# Tracing a nanobody's interface with a DUF559 protein

The starting design was a 114-residue nanobody for which no reliable position on the target could be predicted. The target was a DUF559 domain-containing protein from a Desulfurellales bacterium, possibly a single domain of it. All structures and binding effects described here came from computation, not from the bench.

Target sequence: MNDKADHFAAAWRIWAPAGVLPPEREFRFHYARKWRFDFAWPSRSVAVEVEGNAWHVRGGGRHMRDEDLEKYNAAAMAGWRILRFSPGMLRRQPDVCVGYVLVTLGVTP

Starting nanobody: QVQLVESGGGLVQVGGSLRLSCVVSGSYFIIFSVGWYRQAPGKRREMVADISFIGETTYAGSVKGRFTISRDNAKKTSYLQMNNVKPEDTGVYYCRLDFSTAYWGQGTQVTVSS

A model of the two together, with the target as the first chain:
């Protein structure tokens, strides 16, 4: 379990309303590949990924690896809606981040 | 159910300041946009200020630079800070929540006197 994902778990604990289905952590969405979402609501096909530095300095540059692109394309083909937050977003505005998820889940008053 | 209670209205002198509050009860405050509207006698209700659930603000031109809208998600409250008030700011001020359905408060009277 990575420290970045704990930022979202903390935000969810504080800001999610009572009665909203909790997410599953480290959810495997693919039958064969080891791809995981940090958080998922499988019944709603919604996921959350907490991104670290969006730029990888390992390998001499900033870029998304082909394996990451394959993962996200496969998720899209399977109907997943993926929300992506940085730890900075979660630190500065945890309530807003949870709000994005609630709207995407389709929760109503 | 969603309920809105405005407060803070009253009599204020030209050039003075007043802060309105809109306290919301019910779940999911953090997903709503909040708007403040006003209606002067004989006029249509008009938008004064709006703050989206992500904090983006919009103001009517007549109040820009004088009024500030804010929200406190922990307190489920929106504020309208009215500075340098003018006689044309007189009216009933309404709080509005907007998502799939609009919810309105009952309004609070603001009267600007010289």

Residues are numbered sequentially along each chain, without an antibody numbering scheme. Substitutions always belong to the nanobody, whose binding loops are CDR1, CDR2 and CDR3. Each trial was built on and compared with the best design so far, called the reference.

## Trial 1: I31F+Y103R

I31F in CDR1 and Y103R in CDR3 scored below the starting design. The pair added an aromatic ring to one loop and a positive charge to the other. Neither design had a dependable pose, so contacts could not explain the drop.

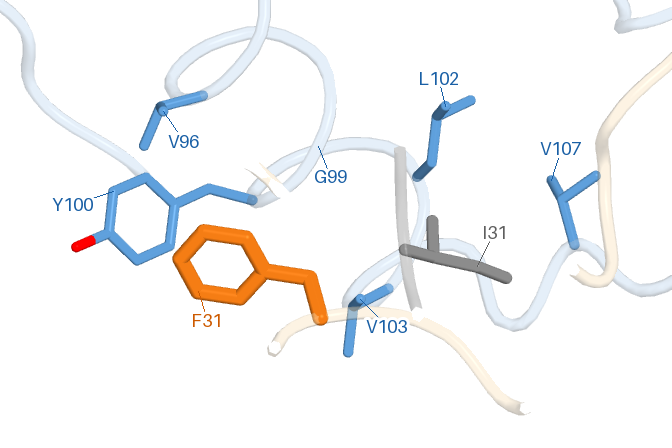
I31F is shown with the old side chain in gray, the new one in orange and target residues, including G99, L102 and V103, in blue. Dashes in these pictures mark polar contacts in a single prediction; the text counts only contacts that most of the models share.

## Trial 2: I31V+F32H

With I31V+F32H, predicted binding was reduced. These CDR1 substitutions shortened one hydrophobic side chain and made its neighbor more polar. The nanobody's placement remained uncertain, leaving no contacts to compare.

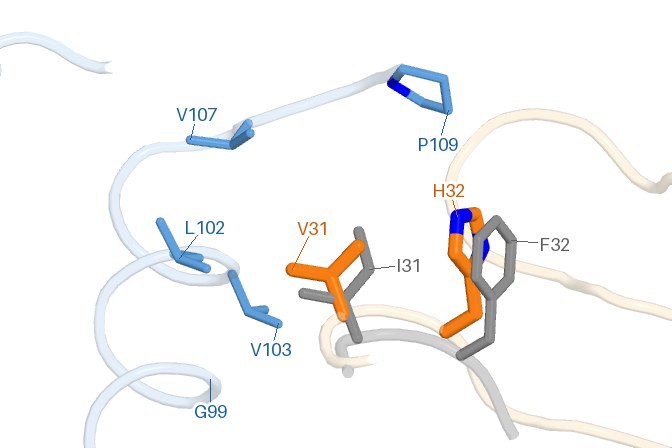
I31V and F32H are shown with target L102, V103, V107 and P109.

## Trial 3: I30P+Y103W

I30P+Y103W scored level with the starting design and was not kept. Proline restricted the CDR1 backbone, and tryptophan enlarged a CDR3 ring. With neither design convincingly docked, the tie said little about what these positions could tolerate.

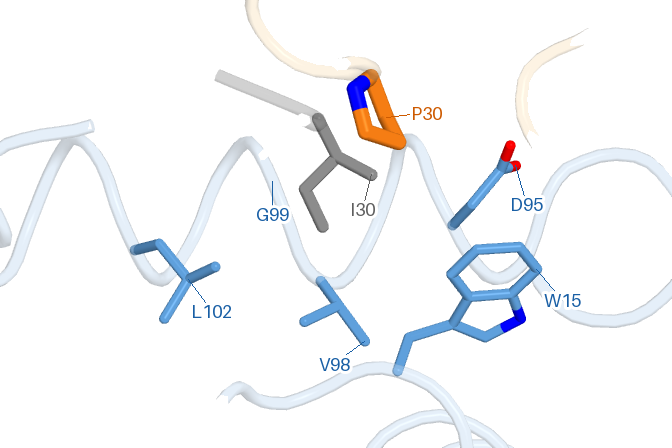
I30P is shown with target W15, V98 and L102.

## Trial 4: Y28V+Y103N

Y28V+Y103N scored below the starting design, which remained the reference. CDR1 and CDR3 each lost a tyrosine ring, but again there was no trustworthy interface from which to infer a cause.

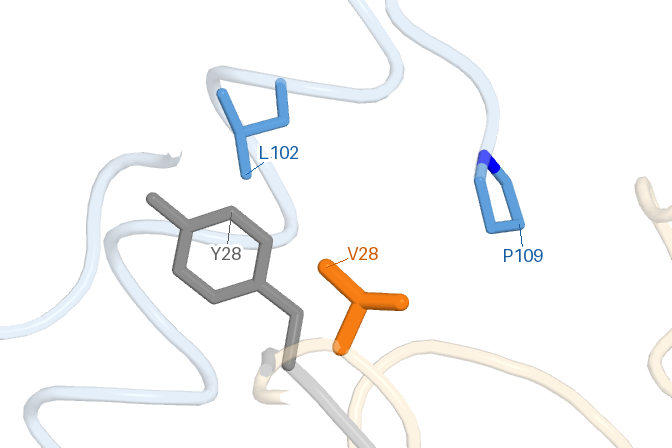
Y28V is shown near target L102 and P109, with the old nanobody laid onto the new pose.

## Trial 5: G55L+F99S

Predicted binding improved with G55L in CDR2 and F99S in CDR3, and the pair was carried forward. A credible pose now appeared. L55 rested against the target's helical V96, while S99 made no consistent contact. Giving a glycine position a hydrophobic side chain plausibly helped anchor CDR2, although the two substitutions were not tested separately.

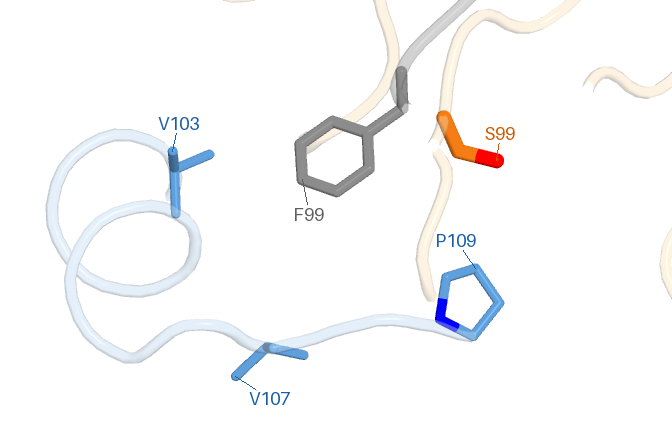
F99S is shown with target V103, V107 and P109.

## Trial 6: I30P+Y103H

I30P+Y103H scored far below the new reference. In that reference, CDR1's I30 lay against the target's helical W15 and L102, whereas CDR3's Y103 only grazed target P109. The variant had no reliable pose. Proline seemed the likelier cause, since it replaced the more involved side chain and could have distorted the loop.

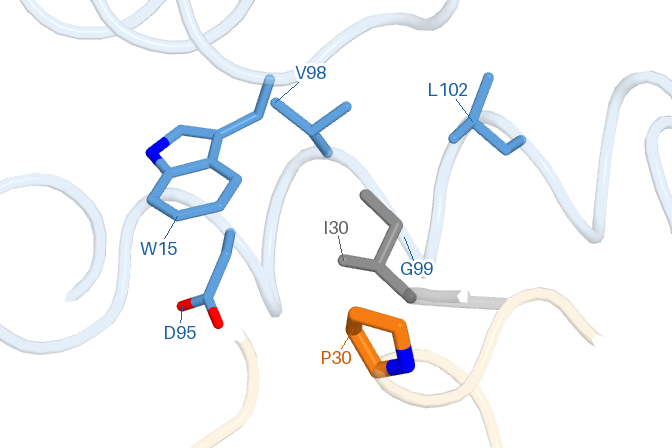
I30P is shown with target W15, G99 and L102.

## Trial 7: I31V+L55H

Predicted binding was essentially unchanged by I31V+L55H, so the reference stayed. In CDR1, valine kept isoleucine's contacts with target L102 and V103. In CDR2, histidine met target V96 as leucine had. Preserving these contacts apparently mattered more than the exact side chains making them.

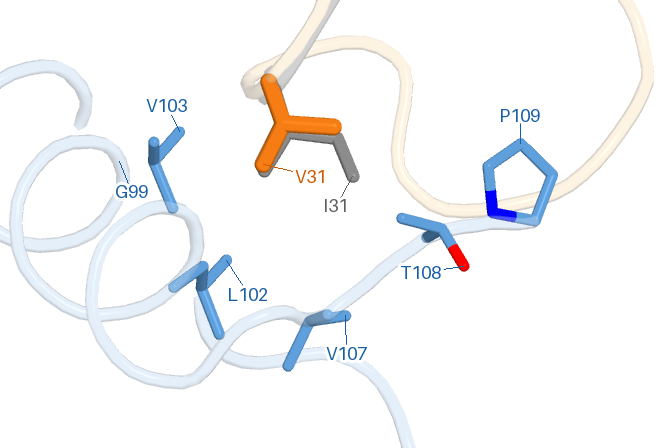
I31V is shown with target G99, L102 and V103.

## Trial 8: F32L+I54D

F32L+I54D sharply reduced predicted binding. CDR1's F32 had touched target P109, and CDR2's I54 had nestled against target V96 and Y100. After the substitutions, the nanobody could no longer be placed with confidence. Burying aspartate against nonpolar groups costs its hydration, which offered a plausible explanation, though F32L may have contributed.

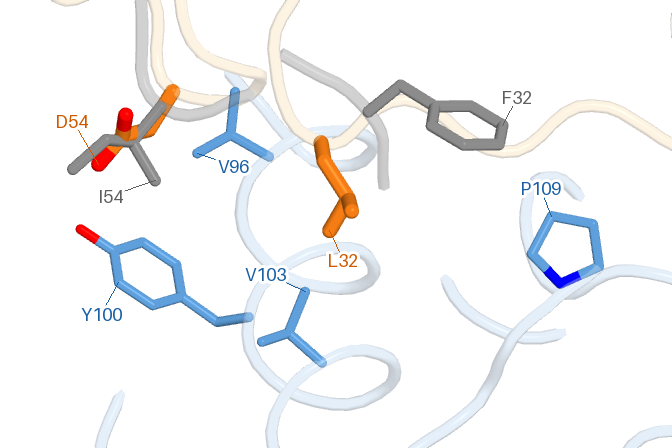
I54D and F32L are shown near target V96, Y100 and P109, with the variant laid onto the reference's pose.

## Trial 9: S27L+F32V

The CDR1 pair S27L+F32V scored far above the reference and replaced it. S27 had only brushed target P17, whereas L27 lay against P109, the target's last residue. V32 kept the contact that F32 had made with that proline.

Nearby, the nanobody's I31 gained contacts with target G99 and P109, while its F53 lost one with target Y100. Removing the bulky ring may have let CDR1 settle closer, with leucine adding nonpolar surface.

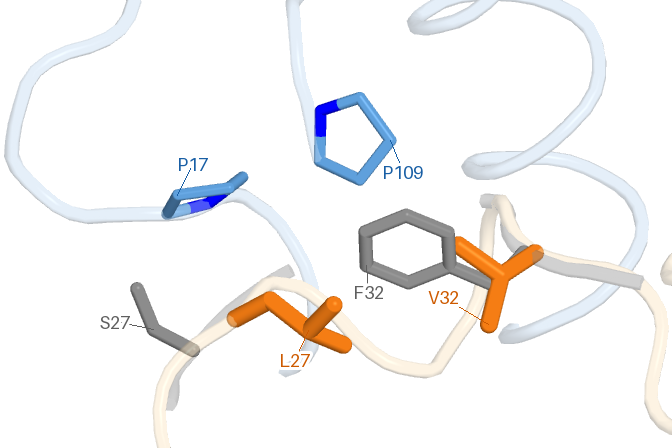
F32V and S27L are shown with target P17 and P109.

## Trial 10: L27S+Y28N

L27S+Y28N scored about the same as the reference and was not adopted. Serine at 27 barely reached target P109. Y28 had contacted target P17, V107 and P109, and N28 kept both prolines while exchanging V107 for a hydrogen bond to the target's T108 backbone.

Elsewhere, the nanobody's S99 gained packing against target P109, and its framework N73 lost packing against target D95. Either L27 was dispensable or the new contacts compensated for its removal.

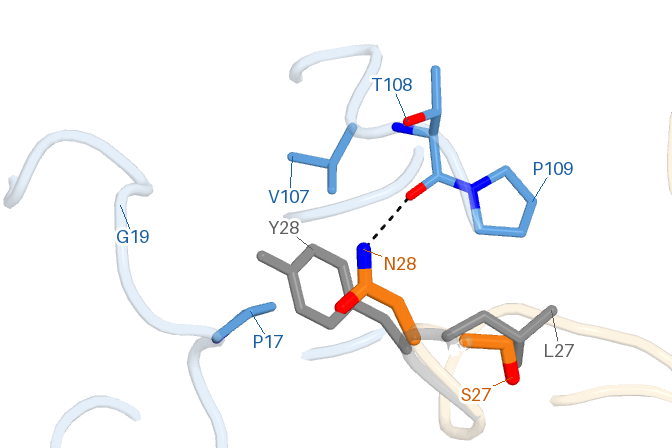
Y28N and L27S are shown with target P17, T108 and P109.

## Trial 11: Y28L+S99F

Y28L+S99F improved predicted binding and became the reference. L28 retained tyrosine's contacts with target P17 and P109 but no longer reached V107. In CDR3, the restored phenylalanine pressed against target P109, which serine had scarcely touched.

Proline's nonpolar ring suits both leucine and aromatic partners, so either substitution could have helped. The result also suggested that F99S had not been the useful half of trial 5.

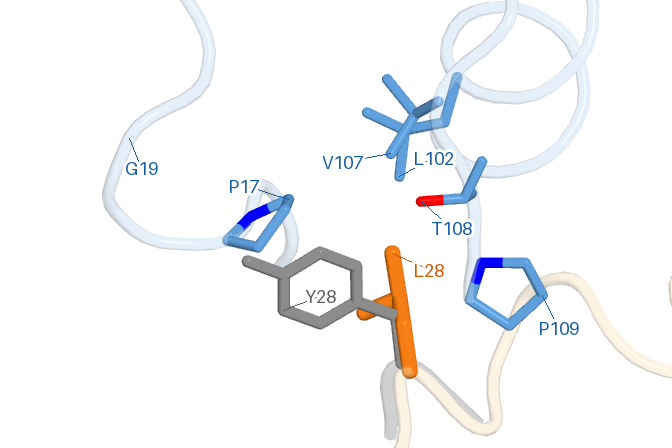
Y28L is shown with target P17, V107 and P109.

## Trial 12: L28V+I31L

Predicted binding fell steeply with L28V+I31L, both in CDR1. L28 had bridged target P17 and P109, while I31 had fitted among target G99, L102, V103, V107 and P109. No dependable pose survived. Both replacements were hydrophobic, so altered reach or branching probably spoiled the fit.

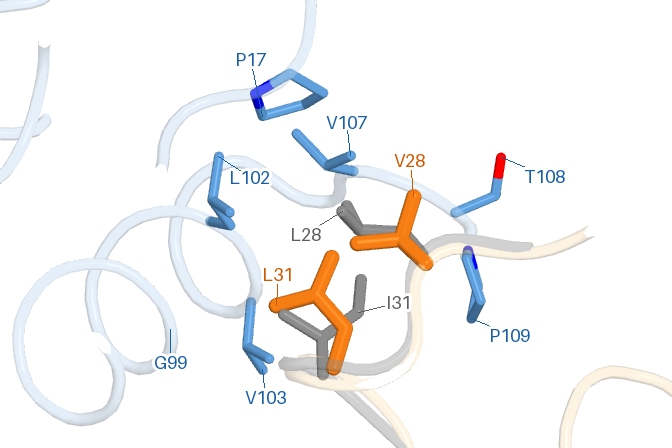
I31L and L28V are shown near target P17, L102 and P109, with the variant laid onto the reference's pose.

## Trial 13: L27R+L28V

L27R+L28V scored well below the reference. R27 gave up leucine's contact with target P109 and formed a hydrogen bond to the target's A18 backbone. V28 still met target P17 and P109, and the nanobody's I31 and F99 both gained contact with target T108. The contacts did not readily explain so large a loss, a reminder that adding them need not improve a design.

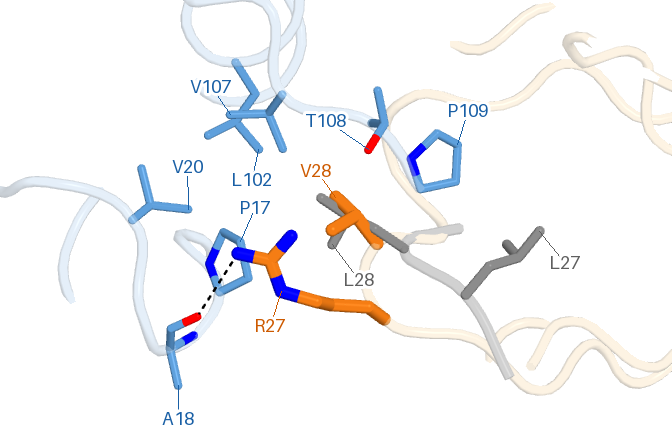
L28V and L27R are shown with target P17, A18 and P109.

## Trial 14: L28A+I54V

L28A+I54V greatly reduced predicted binding, and the pose became uncertain. The pair shortened the CDR1 side chain that had met target P17 and P109 and the CDR2 side chain that had met target V96 and Y100. Trimming both may have left too little packing to hold the nanobody in place.

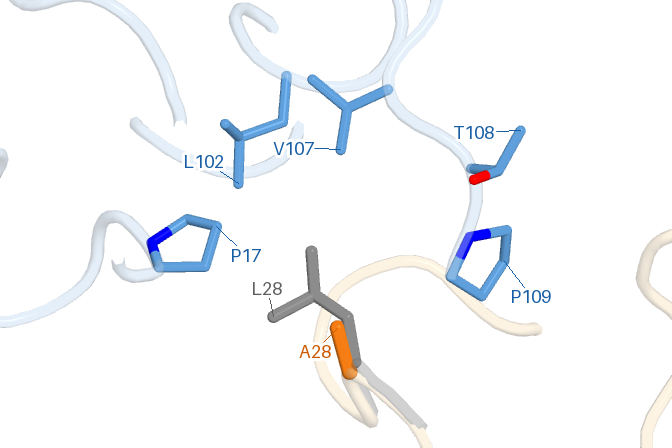
L28A is shown near target P17 and P109, with the variant laid onto the reference's pose.

## Trial 15: I30V+I54N

I30V+I54N scored far below the reference, and the nanobody shifted. Position 30 left target W15 and L102 for V96, G99 and Y100. Polar N54 found no stable partner, whereas I54 had covered target V96 and Y100.

The nanobody's L27 and L28 lost target P109, and its I31 lost target V107. Its L28 picked up target W15 and D95, and its F53 reached target T108. Weakening the hydrophobic anchors in both loops may have allowed this slide.

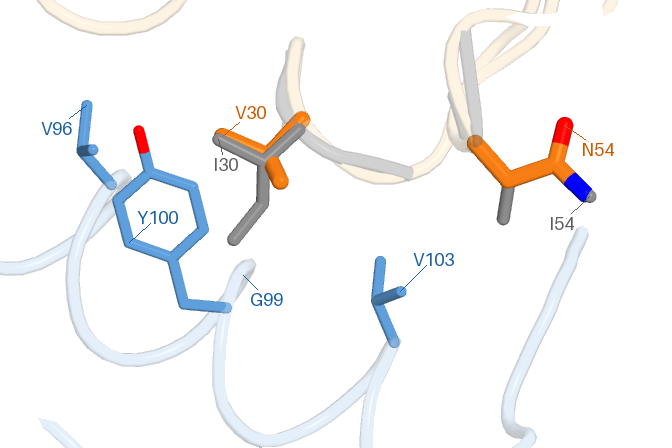
I30V and I54N are shown near target V96, G99 and Y100, with the old nanobody laid onto the new pose.

## Trial 16: I31L+F99Y

With I31L+F99Y, predicted binding was much reduced. L31 kept most of isoleucine's partners but lost target V103, and neighboring I30 lost target L102. Y99 met target P109 just as F99 had.

The lost contacts pointed toward I31L. Isoleucine and the valine tolerated in trial 7 both branch next to the backbone, while leucine branches one carbon farther out. That shape difference may have mattered, though tyrosine's added hydroxyl could not be ruled out.

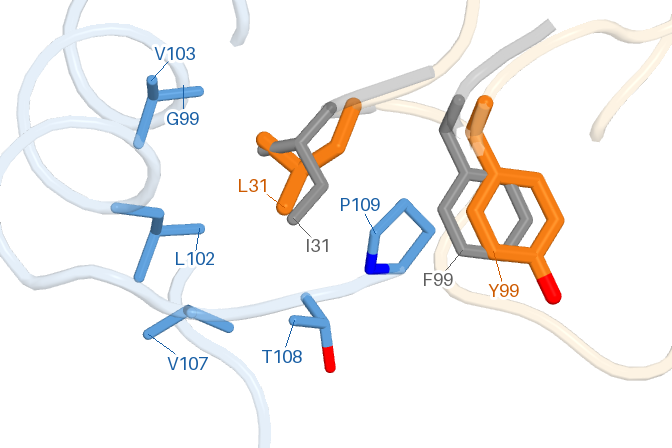
I31L and F99Y are shown with target L102, V103 and P109.

## Trial 17: I30Y+L55R

I30Y+L55R scored below the reference. Y30 preserved the contacts with target W15 and L102 and added a hydrogen bond to the W15 backbone. R55 traded packing on target V96 for a salt bridge with target D95, while the nanobody's I31 lost target V107. Polar bonds must compete with water, and these apparently did not repay the lost packing.

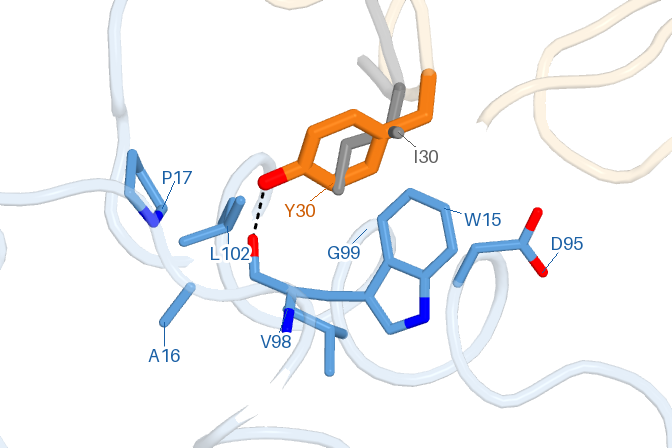
I30Y is shown with target W15, D95 and L102.

## Trial 18: L28Y+V32Y

Predicted binding dropped heavily with L28Y+V32Y. L28 had contacted target P17 and P109, and V32 had also touched P109, but the variant lacked a credible pose. Because earlier references had accommodated Y28, crowding by Y32 was the more likely cause. That reading agreed with the gain that accompanied F32V.

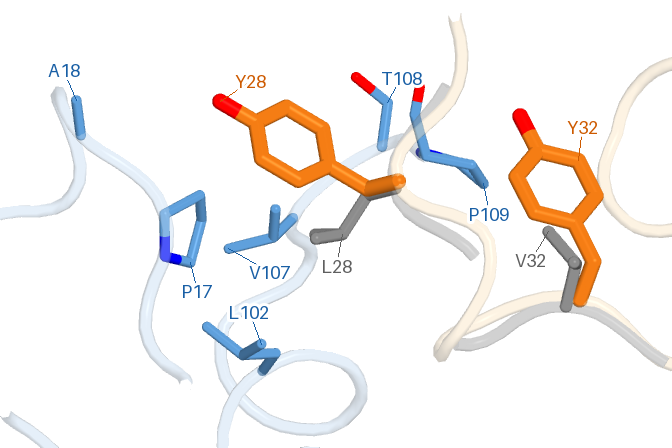
L28Y and V32Y are shown near target P17, V107 and P109, with the variant laid onto the reference's pose.

## The best design

The best design came from trial 11. It scored far above the start and had a confidently predicted interface. Its net substitutions were S27L+Y28L+F32V+G55L, since position 99 had returned to phenylalanine.

Final nanobody: QVQLVESGGGLVQVGGSLRLSCVVSGLLFIIVSVGWYRQAPGKRREMVADISFILETTYAGSVKGRFTISRDNAKKTSYLQMNNVKPEDTGVYYCRLDFSTAYWGQGTQVTVSS

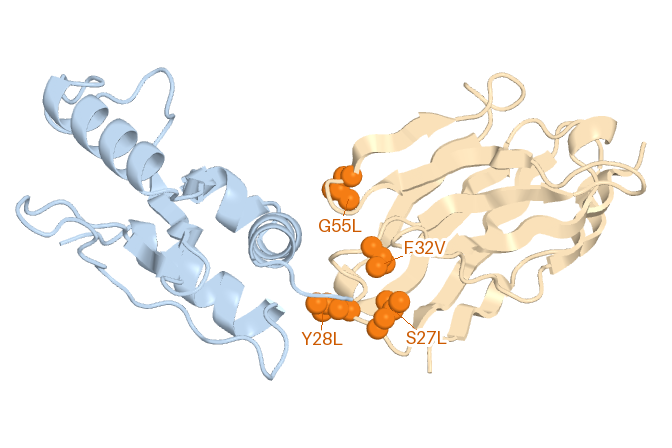
The whole complex is shown with the target in pale blue, the nanobody in pale orange and side chains that differ from the start as orange spheres.

## What this target wants from a binder

The predictions favored closely fitted hydrophobic side chains across the target's helices and neighboring loops. Because substitutions came in pairs, the preferences at individual positions remained inferences.

CDR1 carried much of the interface. I30 covered target W15 and L102, and I31 reached from target G99, L102 and V103 to V107 and P109. Isoleucine was favored at both, with valine tolerated at 31 in an earlier reference. Target P109 was surrounded by L27, L28, a compact V32 and CDR3's aromatic F99, with L28 also reaching target P17. Positions 27 and 28 tolerated serine and asparagine together, without gain.

CDR2 supplied the other nonpolar patch, with F53 against target G99 and V103, I54 against V96 and Y100, and L55 against V96. Position 54 appeared to need isoleucine's full hydrophobic bulk, whereas 55 also accepted histidine. The framework's N73 lay against target W15 and D95 and hydrogen-bonded to D95, though it was never varied.

The predictions disfavored designs with proline at 30, leucine at 31, a large ring at 32, valine or alanine at 28, or a smaller or polar residue at 54. Designs that exchanged packing for arginine's polar bonds at 27 or 55 also scored lower.